The target is thioredoxin from Bacillales.

Target sequence: METWTREQWETVMHDSSKALFYLYTPICGTCMVASKMMEVIHAMRKSIPMGKADLNYIEDLAVDYQIESVPCLLIAEDGVIKEKIYAFQSVPHLLEKIG

Starting antibody Fv: VH: QVQLQESGAELVRPGASVKLSCKASGYTFTRHTMNWVKQRPGQGLEWIGNILPVVDFINYNQKFKDKATLTVDKSSNTAYIQLSSPTSEDSAVYYCTRQDGYILYWGQGTTLTVSA VL: DIQLTQSPALMSASPGEKVTMTCSASSSVGYVYWYQQKPRSSPKPWIYLTNKLESGVPARFSGSGSGTSYSLTISSMEAEDAATYYCQQQSSDPLTFGGGTKLELK

Backbone model:
């Protein structure tokens, strides 16, 4: 899964009917499991643009998007954030949220 | 001013690979998705696929996955479509479109004629 | 794939007449986009997000609809409105277009 800047994410979100942005940090107890789930999602949903970012390198996005914690999955539809997911639970749960 | 300058009309023999170009100007090329659309008389408009140049993400309509190859050259702000093994069914006008959110802005089109 | 069926395929209208054409989707879509194409020209954006007019589009045009049923209306036909109109969806991959409605001046 490719690492995106804030500008890349916002460009993709602007032009895509659906897009995902996975936010993490290296020092995050649950991010290892979340990252593996996102690798599976990426393989199963190849037609949805997906990227990731270490939140430490895009702190202004965390403030502007009101990101409360990591891991966080942003789901955008039609150019707007539809959902911010903090409790990943399982791959089936995430797929149900993604659609 | 935003402009999409597509390559000129092409006449090709069946089987001779062809590559059409779309040169963009007046906007930041990497910030907008480029789509390709085929138009034949009586067949309407068919979406071939797109490229998100900012992240090199490519989507194909499954119908065209084995026919078309989409590429970009970011240094020249140019998008390309290559058609493999052209047949008379590939004779059409091919458009590039700059996407701005949900709206498509169209180039002038390139007429491709595949001789019988 | 979501099919968009435009009706009628061909219609005529005299100057001053009200014109309505439709775009039906095979399953629900969020928004529809309309393009105007004149002979030997490329399609032009006309109506976006179902009901919003592109810059330069005359106020006699309007769009409406939701779900699977959408329409484009011209309140009073003008000669310059003769063209083919296409609807488009991008709620589901692949992007699809309707077959077009050719509007002729009577």

All structures and binding outcomes here come from computational prediction, not measurement.

The first design combines H:Val55Thr, H:Asp100Tyr and H:Gly101Gln (numbering is sequential along each chain, and unprefixed residues are the target's). In CDR-H2, H:Val55 rests on Trp4, Gln8 and Val12. In CDR-H3, H:Asp100 hydrogen-bonds to His14, and the H:Gly101 backbone to His14 and Asp15. Relative to the starting template, these changes seem to strongly disfavor complex formation. No reliable pose emerges, but a polar threonine may suit that largely hydrophobic patch poorly.

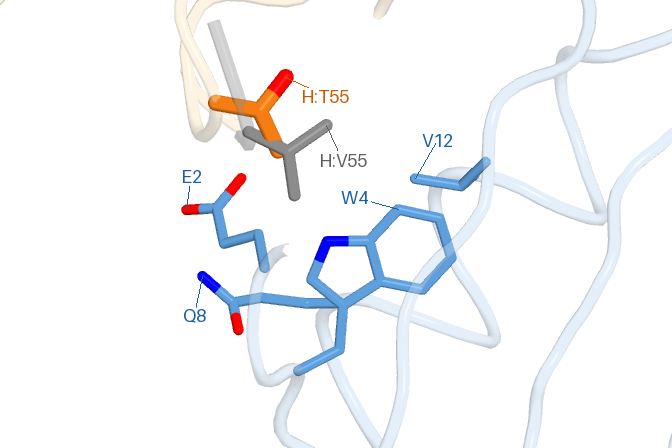
H:Val55Thr overlaid on the template's pose near Trp4, Gln8 and Val12, with the old side chain gray, the new orange and the target blue. Throughout, dashed lines are the polar contacts of just the one model drawn; the text goes by what most predictions agree on, which may be fewer bonds.

Next come H:Asn59Ile, H:Asp100Glu and H:Gly101Asp. H:Asn59 only grazes Ser47, while the other two hold His14 and Asp15. The computed call: binding is sharply down. The docking is uncertain, though a new carboxylate beside Asp15 could be repelled.

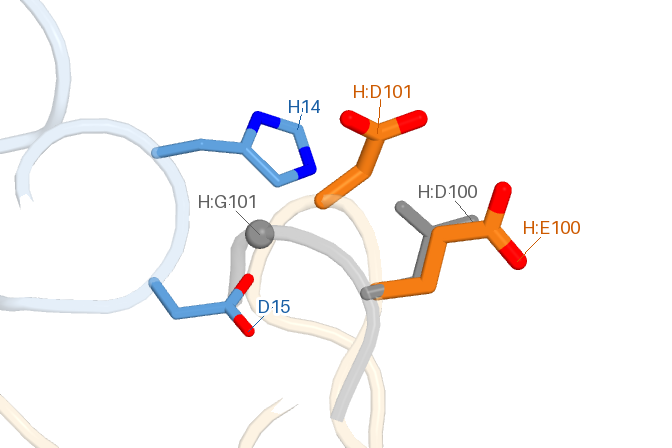
H:Gly101Asp and H:Asp100Glu overlaid on the template's pose by His14 and Asp15.

H:Thr33Asp and H:Gln99Tyr replace two residues that both hydrogen-bond to and lie against the helical Asp15. Set against the template, predicted binding is far inferior. With no trustworthy pose, I can only infer that an acid and a bulky ring are poor partners for Asp15.

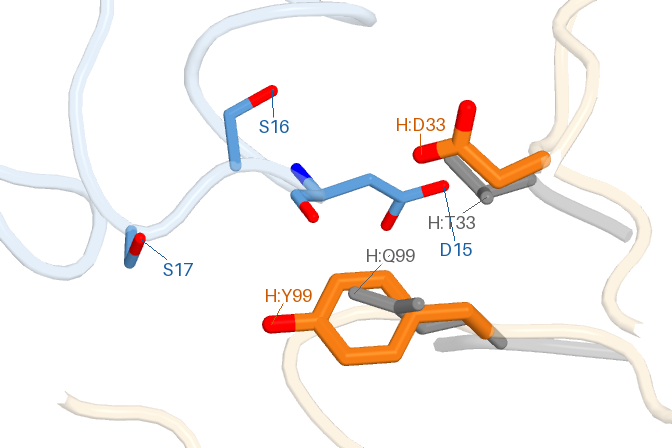
H:Thr33Asp and H:Gln99Tyr overlaid on the template's pose near Asp15, Ser16 and Ser17.

Now take H:Tyr102Phe, L:Gly30Ser and L:Gln90Gly. H:Tyr102 leans on Asp78 and hydrogen-bonds to the backbone of Asp78 and Gly79, L:Gly30 has no stable contact, and L:Gln90 brushes Ser17. This is likely a better binder, and all three changes enter the template. H:Phe102 settles against Asp15, Ser16 and Ser17, L:Ser30 hydrogen-bonds to Asp78, and L:Gly90 stays marginal. Plausibly the serine takes over Asp78 while the ring packs elsewhere.

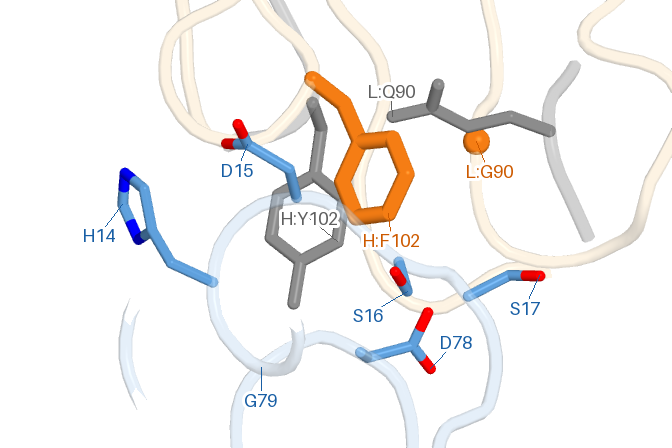
H:Tyr102Phe and L:Gln90Gly with His14 through Ser17, Asp78 and Gly79.

H:Asn59Ser, H:Gly101Glu and L:Asp93Glu alter, respectively, a glancing contact with Ser47, the backbone bonds to His14 and Asp15, and a hydrogen bond to Ser17. Next to the template, this design is expected to bind much worse. It has no dependable pose; again, an acid near Asp15 is one suspect.

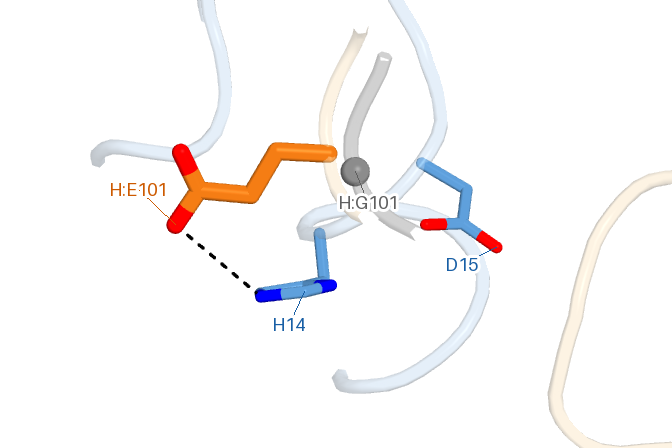
H:Gly101Glu beside His14 and Asp15.

H:Phe57Leu changes the ring covering the Ser47, Ile48 and Pro49 loop, and comes with H:Gly101Gln at His14 and Asp15. The model suggests this pair greatly hinders recognition. H:Gln101 keeps the backbone bonds and adds packing on His14, but H:Leu57 reaches only Pro49. Reduced loop coverage is the more visible cost.

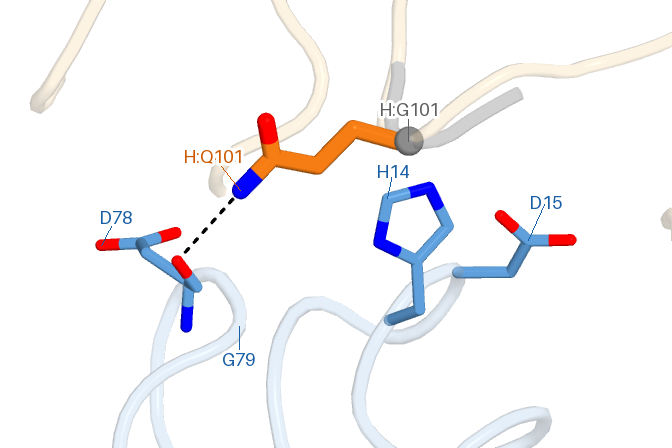
H:Gly101Gln with His14, Asp15, Asp78 and Gly79.

H:Asp100Trp and L:Ser30Lys swap out the hydrogen-bond partners of His14 and Asp78. Relative to the template, they seem to disfavor complex formation. Both new side chains lie against those same residues without hydrogen bonding, and the lysine forms no salt bridge. Bulk apparently does not replace well-placed polar contacts.

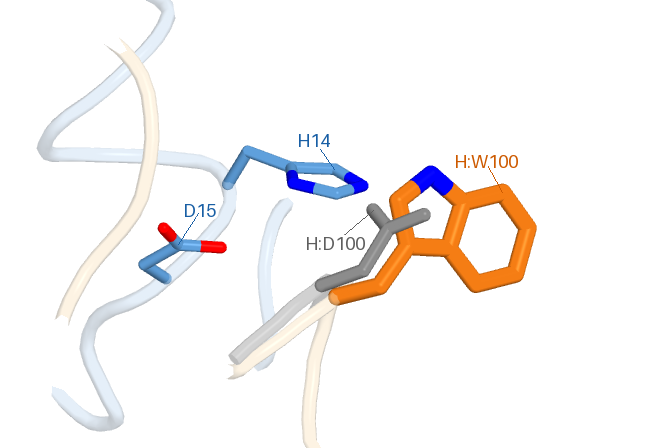
H:Asp100Trp beside His14 and Asp15.

H:Pro53Ile and H:Val55Ile both fall in CDR-H2, where the proline has no lasting target contact and the valine sits on Trp4, Gln8 and Val12. The computed call: binding is sharply up, and this becomes the template. H:Ile53 still makes no steady contact and H:Ile55 has the same partners, so the contacts don't explain the gain. An extra carbon may fill the patch better, or losing proline may relax the loop.

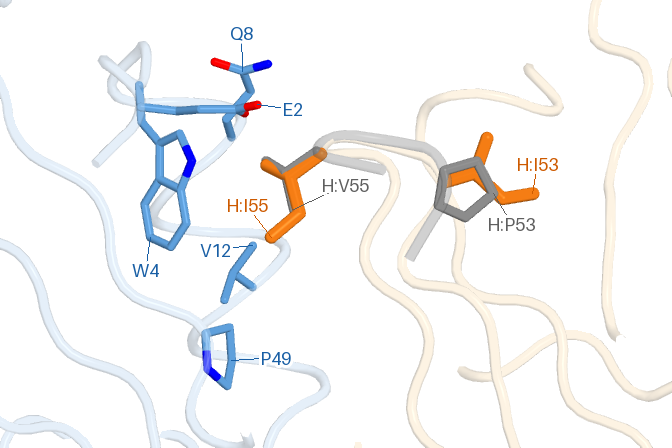
H:Val55Ile and H:Pro53Ile with Trp4, Gln8, Val12 and Pro49.

H:Thr33Tyr, H:Gly101Leu and L:Gly90Lys enlarge three small residues. The first two bond to Asp15, H:Gly101 also to His14, and the third skims Ser17 and Asp78. Against the template, predicted binding is far inferior. No pose is convincing, and crowding around Asp15 is a reasonable guess.

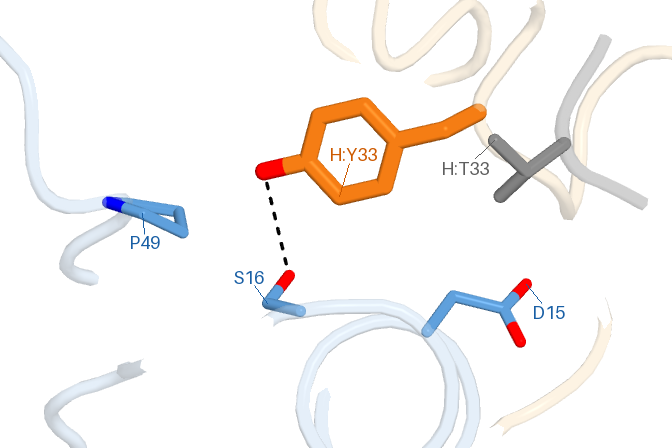
H:Thr33Tyr near Asp15, Ser16 and Pro49.

H:Phe57Tyr adds a hydroxyl to the ring on the Pro49 loop, while H:Gln99Ala and H:Asp100Thr shorten the partners of Asp15 and His14. This is likely a much poorer binder. The model cannot place it confidently, perhaps because two polar anchors are disturbed together.

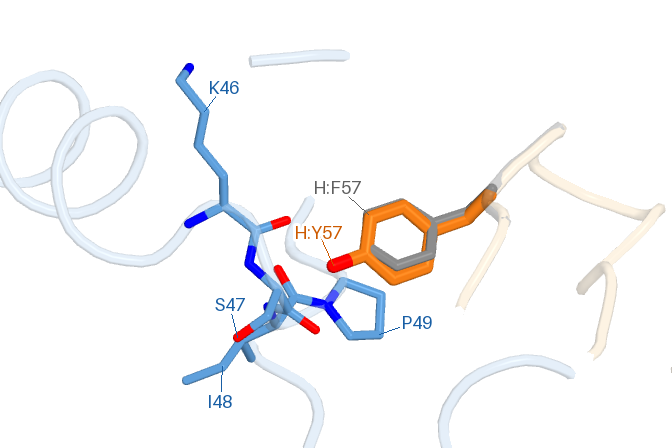
H:Phe57Tyr overlaid on the template's pose beside Lys46 through Pro49.

H:Phe57His, L:Ser30Thr and L:Asp93Gly change the residues meeting the Pro49 loop, Asp78 and Ser17. Next to the template, the design is expected to bind much worse. L:Thr30 preserves the Asp78 contacts, but L:Gly93 loses the Ser17 bond, and H:His57 trades loop packing for a hydrogen bond to the Ser47 backbone. H:Val54 and H:Ile55 also loosen their hold on Gln8. Either the lost packing or the lost bonds could be responsible.

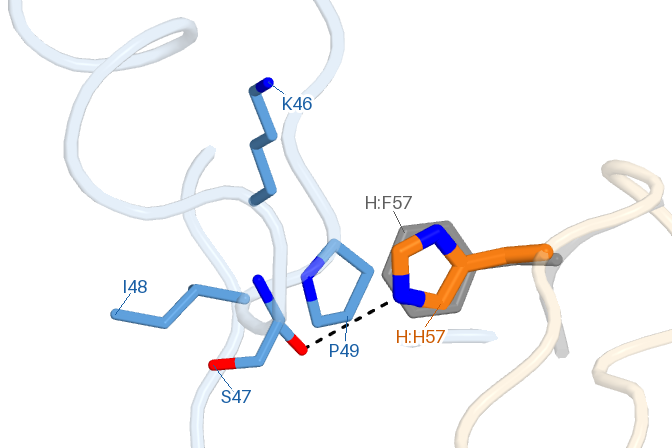
H:Phe57His beside Lys46 through Pro49.

H:Phe57Tyr returns with H:Gly101Ser and L:Ser30Ile, at the sites contacting the Pro49 loop, His14 and Asp15, and Asp78. The model suggests they greatly hinder recognition. H:Tyr57 bonds to the Lys46 and Ser47 backbone but packs only against Pro49. H:Ser101 retains its backbone bonds, while L:Ile30 touches Asp78 without bonding. As with histidine, new hydrogen bonds may not repay lost phenylalanine packing, though L:Ile30 could share the blame.

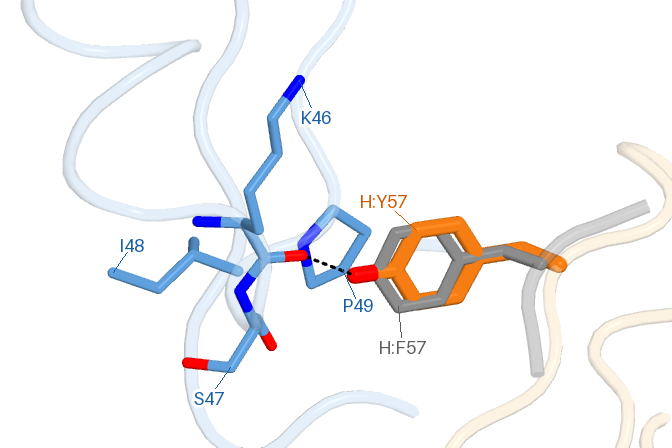
H:Phe57Tyr beside Lys46 through Pro49.

H:Leu52Val and H:Gln99Asn each remove one carbon, from residues now contacting Pro49 and Asp15 respectively. Relative to the template, they seem to strongly disfavor complex formation. H:Asn99 keeps its Asp15 contacts, but H:Val52 leaves Pro49 and merely grazes Val12 and Ser16, and H:Ile55 slips off Gln8. Looser CDR-H2 packing is the likelier cause.

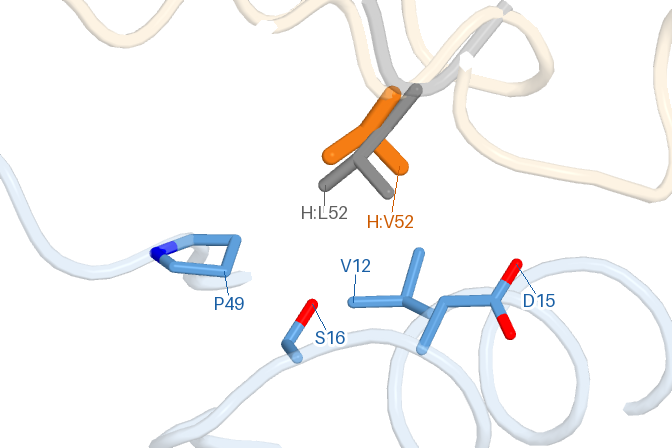
H:Leu52Val with Val12, Asp15, Ser16 and Pro49.

H:Ile55Phe and L:Ser30Glu replace the residue on Trp4, Gln8 and Val12 and the one bonded to Asp78. The computed call: binding is sharply down. The pose is unresolved; the ring may be too large, and glutamate may repel Asp78.

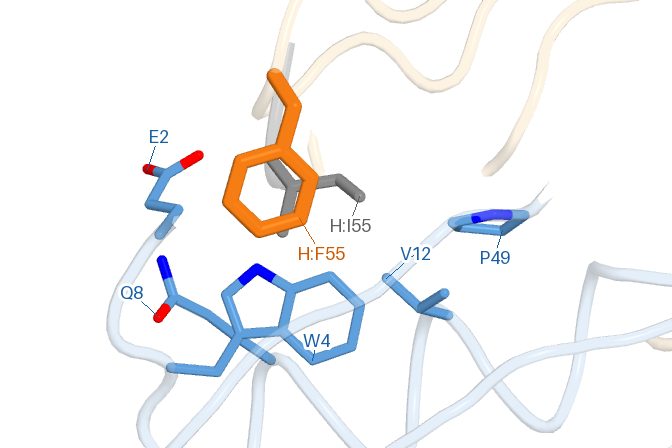
H:Ile55Phe with Trp4, Gln8, Val12 and Pro49.

H:Leu52Tyr and H:Ile55Ala enlarge the residue against Pro49 and shrink the one against Trp4, Gln8 and Val12. Compared with the template, predicted binding is far inferior. No credible pose results, but tyrosine could crowd its site while alanine leaves a gap.

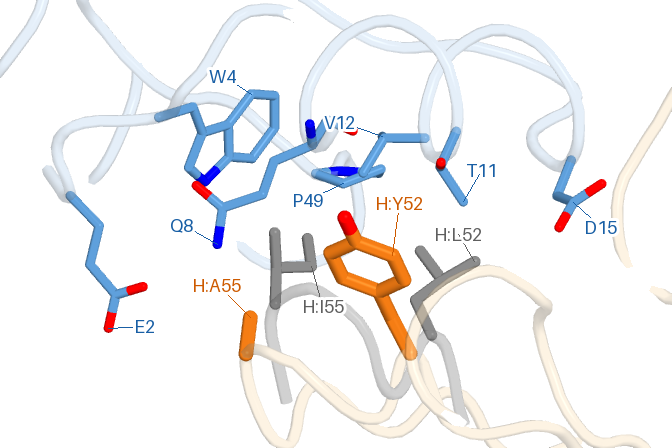
H:Leu52Tyr and H:Ile55Ala overlaid on the template's pose near Trp4, Gln8, Val12 and Pro49.

The best design overall carries H:Pro53Ile, H:Val55Ile, H:Tyr102Phe, L:Gly30Ser and L:Gln90Gly, and is predicted to bind far better than the start, with a confidently modelled interface.

Final sequence: VH: QVQLQESGAELVRPGASVKLSCKASGYTFTRHTMNWVKQRPGQGLEWIGNILIVIDFINYNQKFKDKATLTVDKSSNTAYIQLSSPTSEDSAVYYCTRQDGFILYWGQGTTLTVSA VL: DIQLTQSPALMSASPGEKVTMTCSASSSVSYVYWYQQKPRSSPKPWIYLTNKLESGVPARFSGSGSGTSYSLTISSMEAEDAATYYCQQGSSDPLTFGGGTKLELK

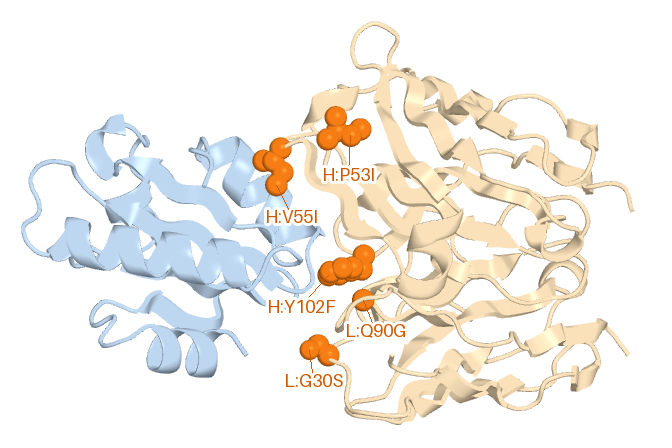
The whole final complex, with the target pale blue, the binder pale orange and side chains that differ from the start as orange spheres.

Every design changes several residues at once, so single-position preferences are inferences. The predictions favor a closely fitted hydrophobic CDR-H2: H:Ile55 on Trp4, Gln8 and Val12, H:Val54 on Gln8 and Thr11, H:Leu52 on Pro49, and H:Phe57 across Ser47 to Pro49. H:Ile53 accompanies them without steady target contact.

Around His14 and Asp15, they favor hydrogen bonds from H:Thr33, H:Gln99, H:Asp100 and the H:Gly101 backbone, with H:Phe102 packed alongside. At the edges, H:Arg31 forms a salt bridge with Glu7, L:Asp93 bonds to Ser17, and the small hydroxyl-bearing L:Ser30 and L:Ser91 engage Asp78.

They argue against new acids facing Asp15 or Asp78, any side chain at H:101, polar or smaller replacements for H:Phe57, and aromatic or shortened residues at H:52 and H:55.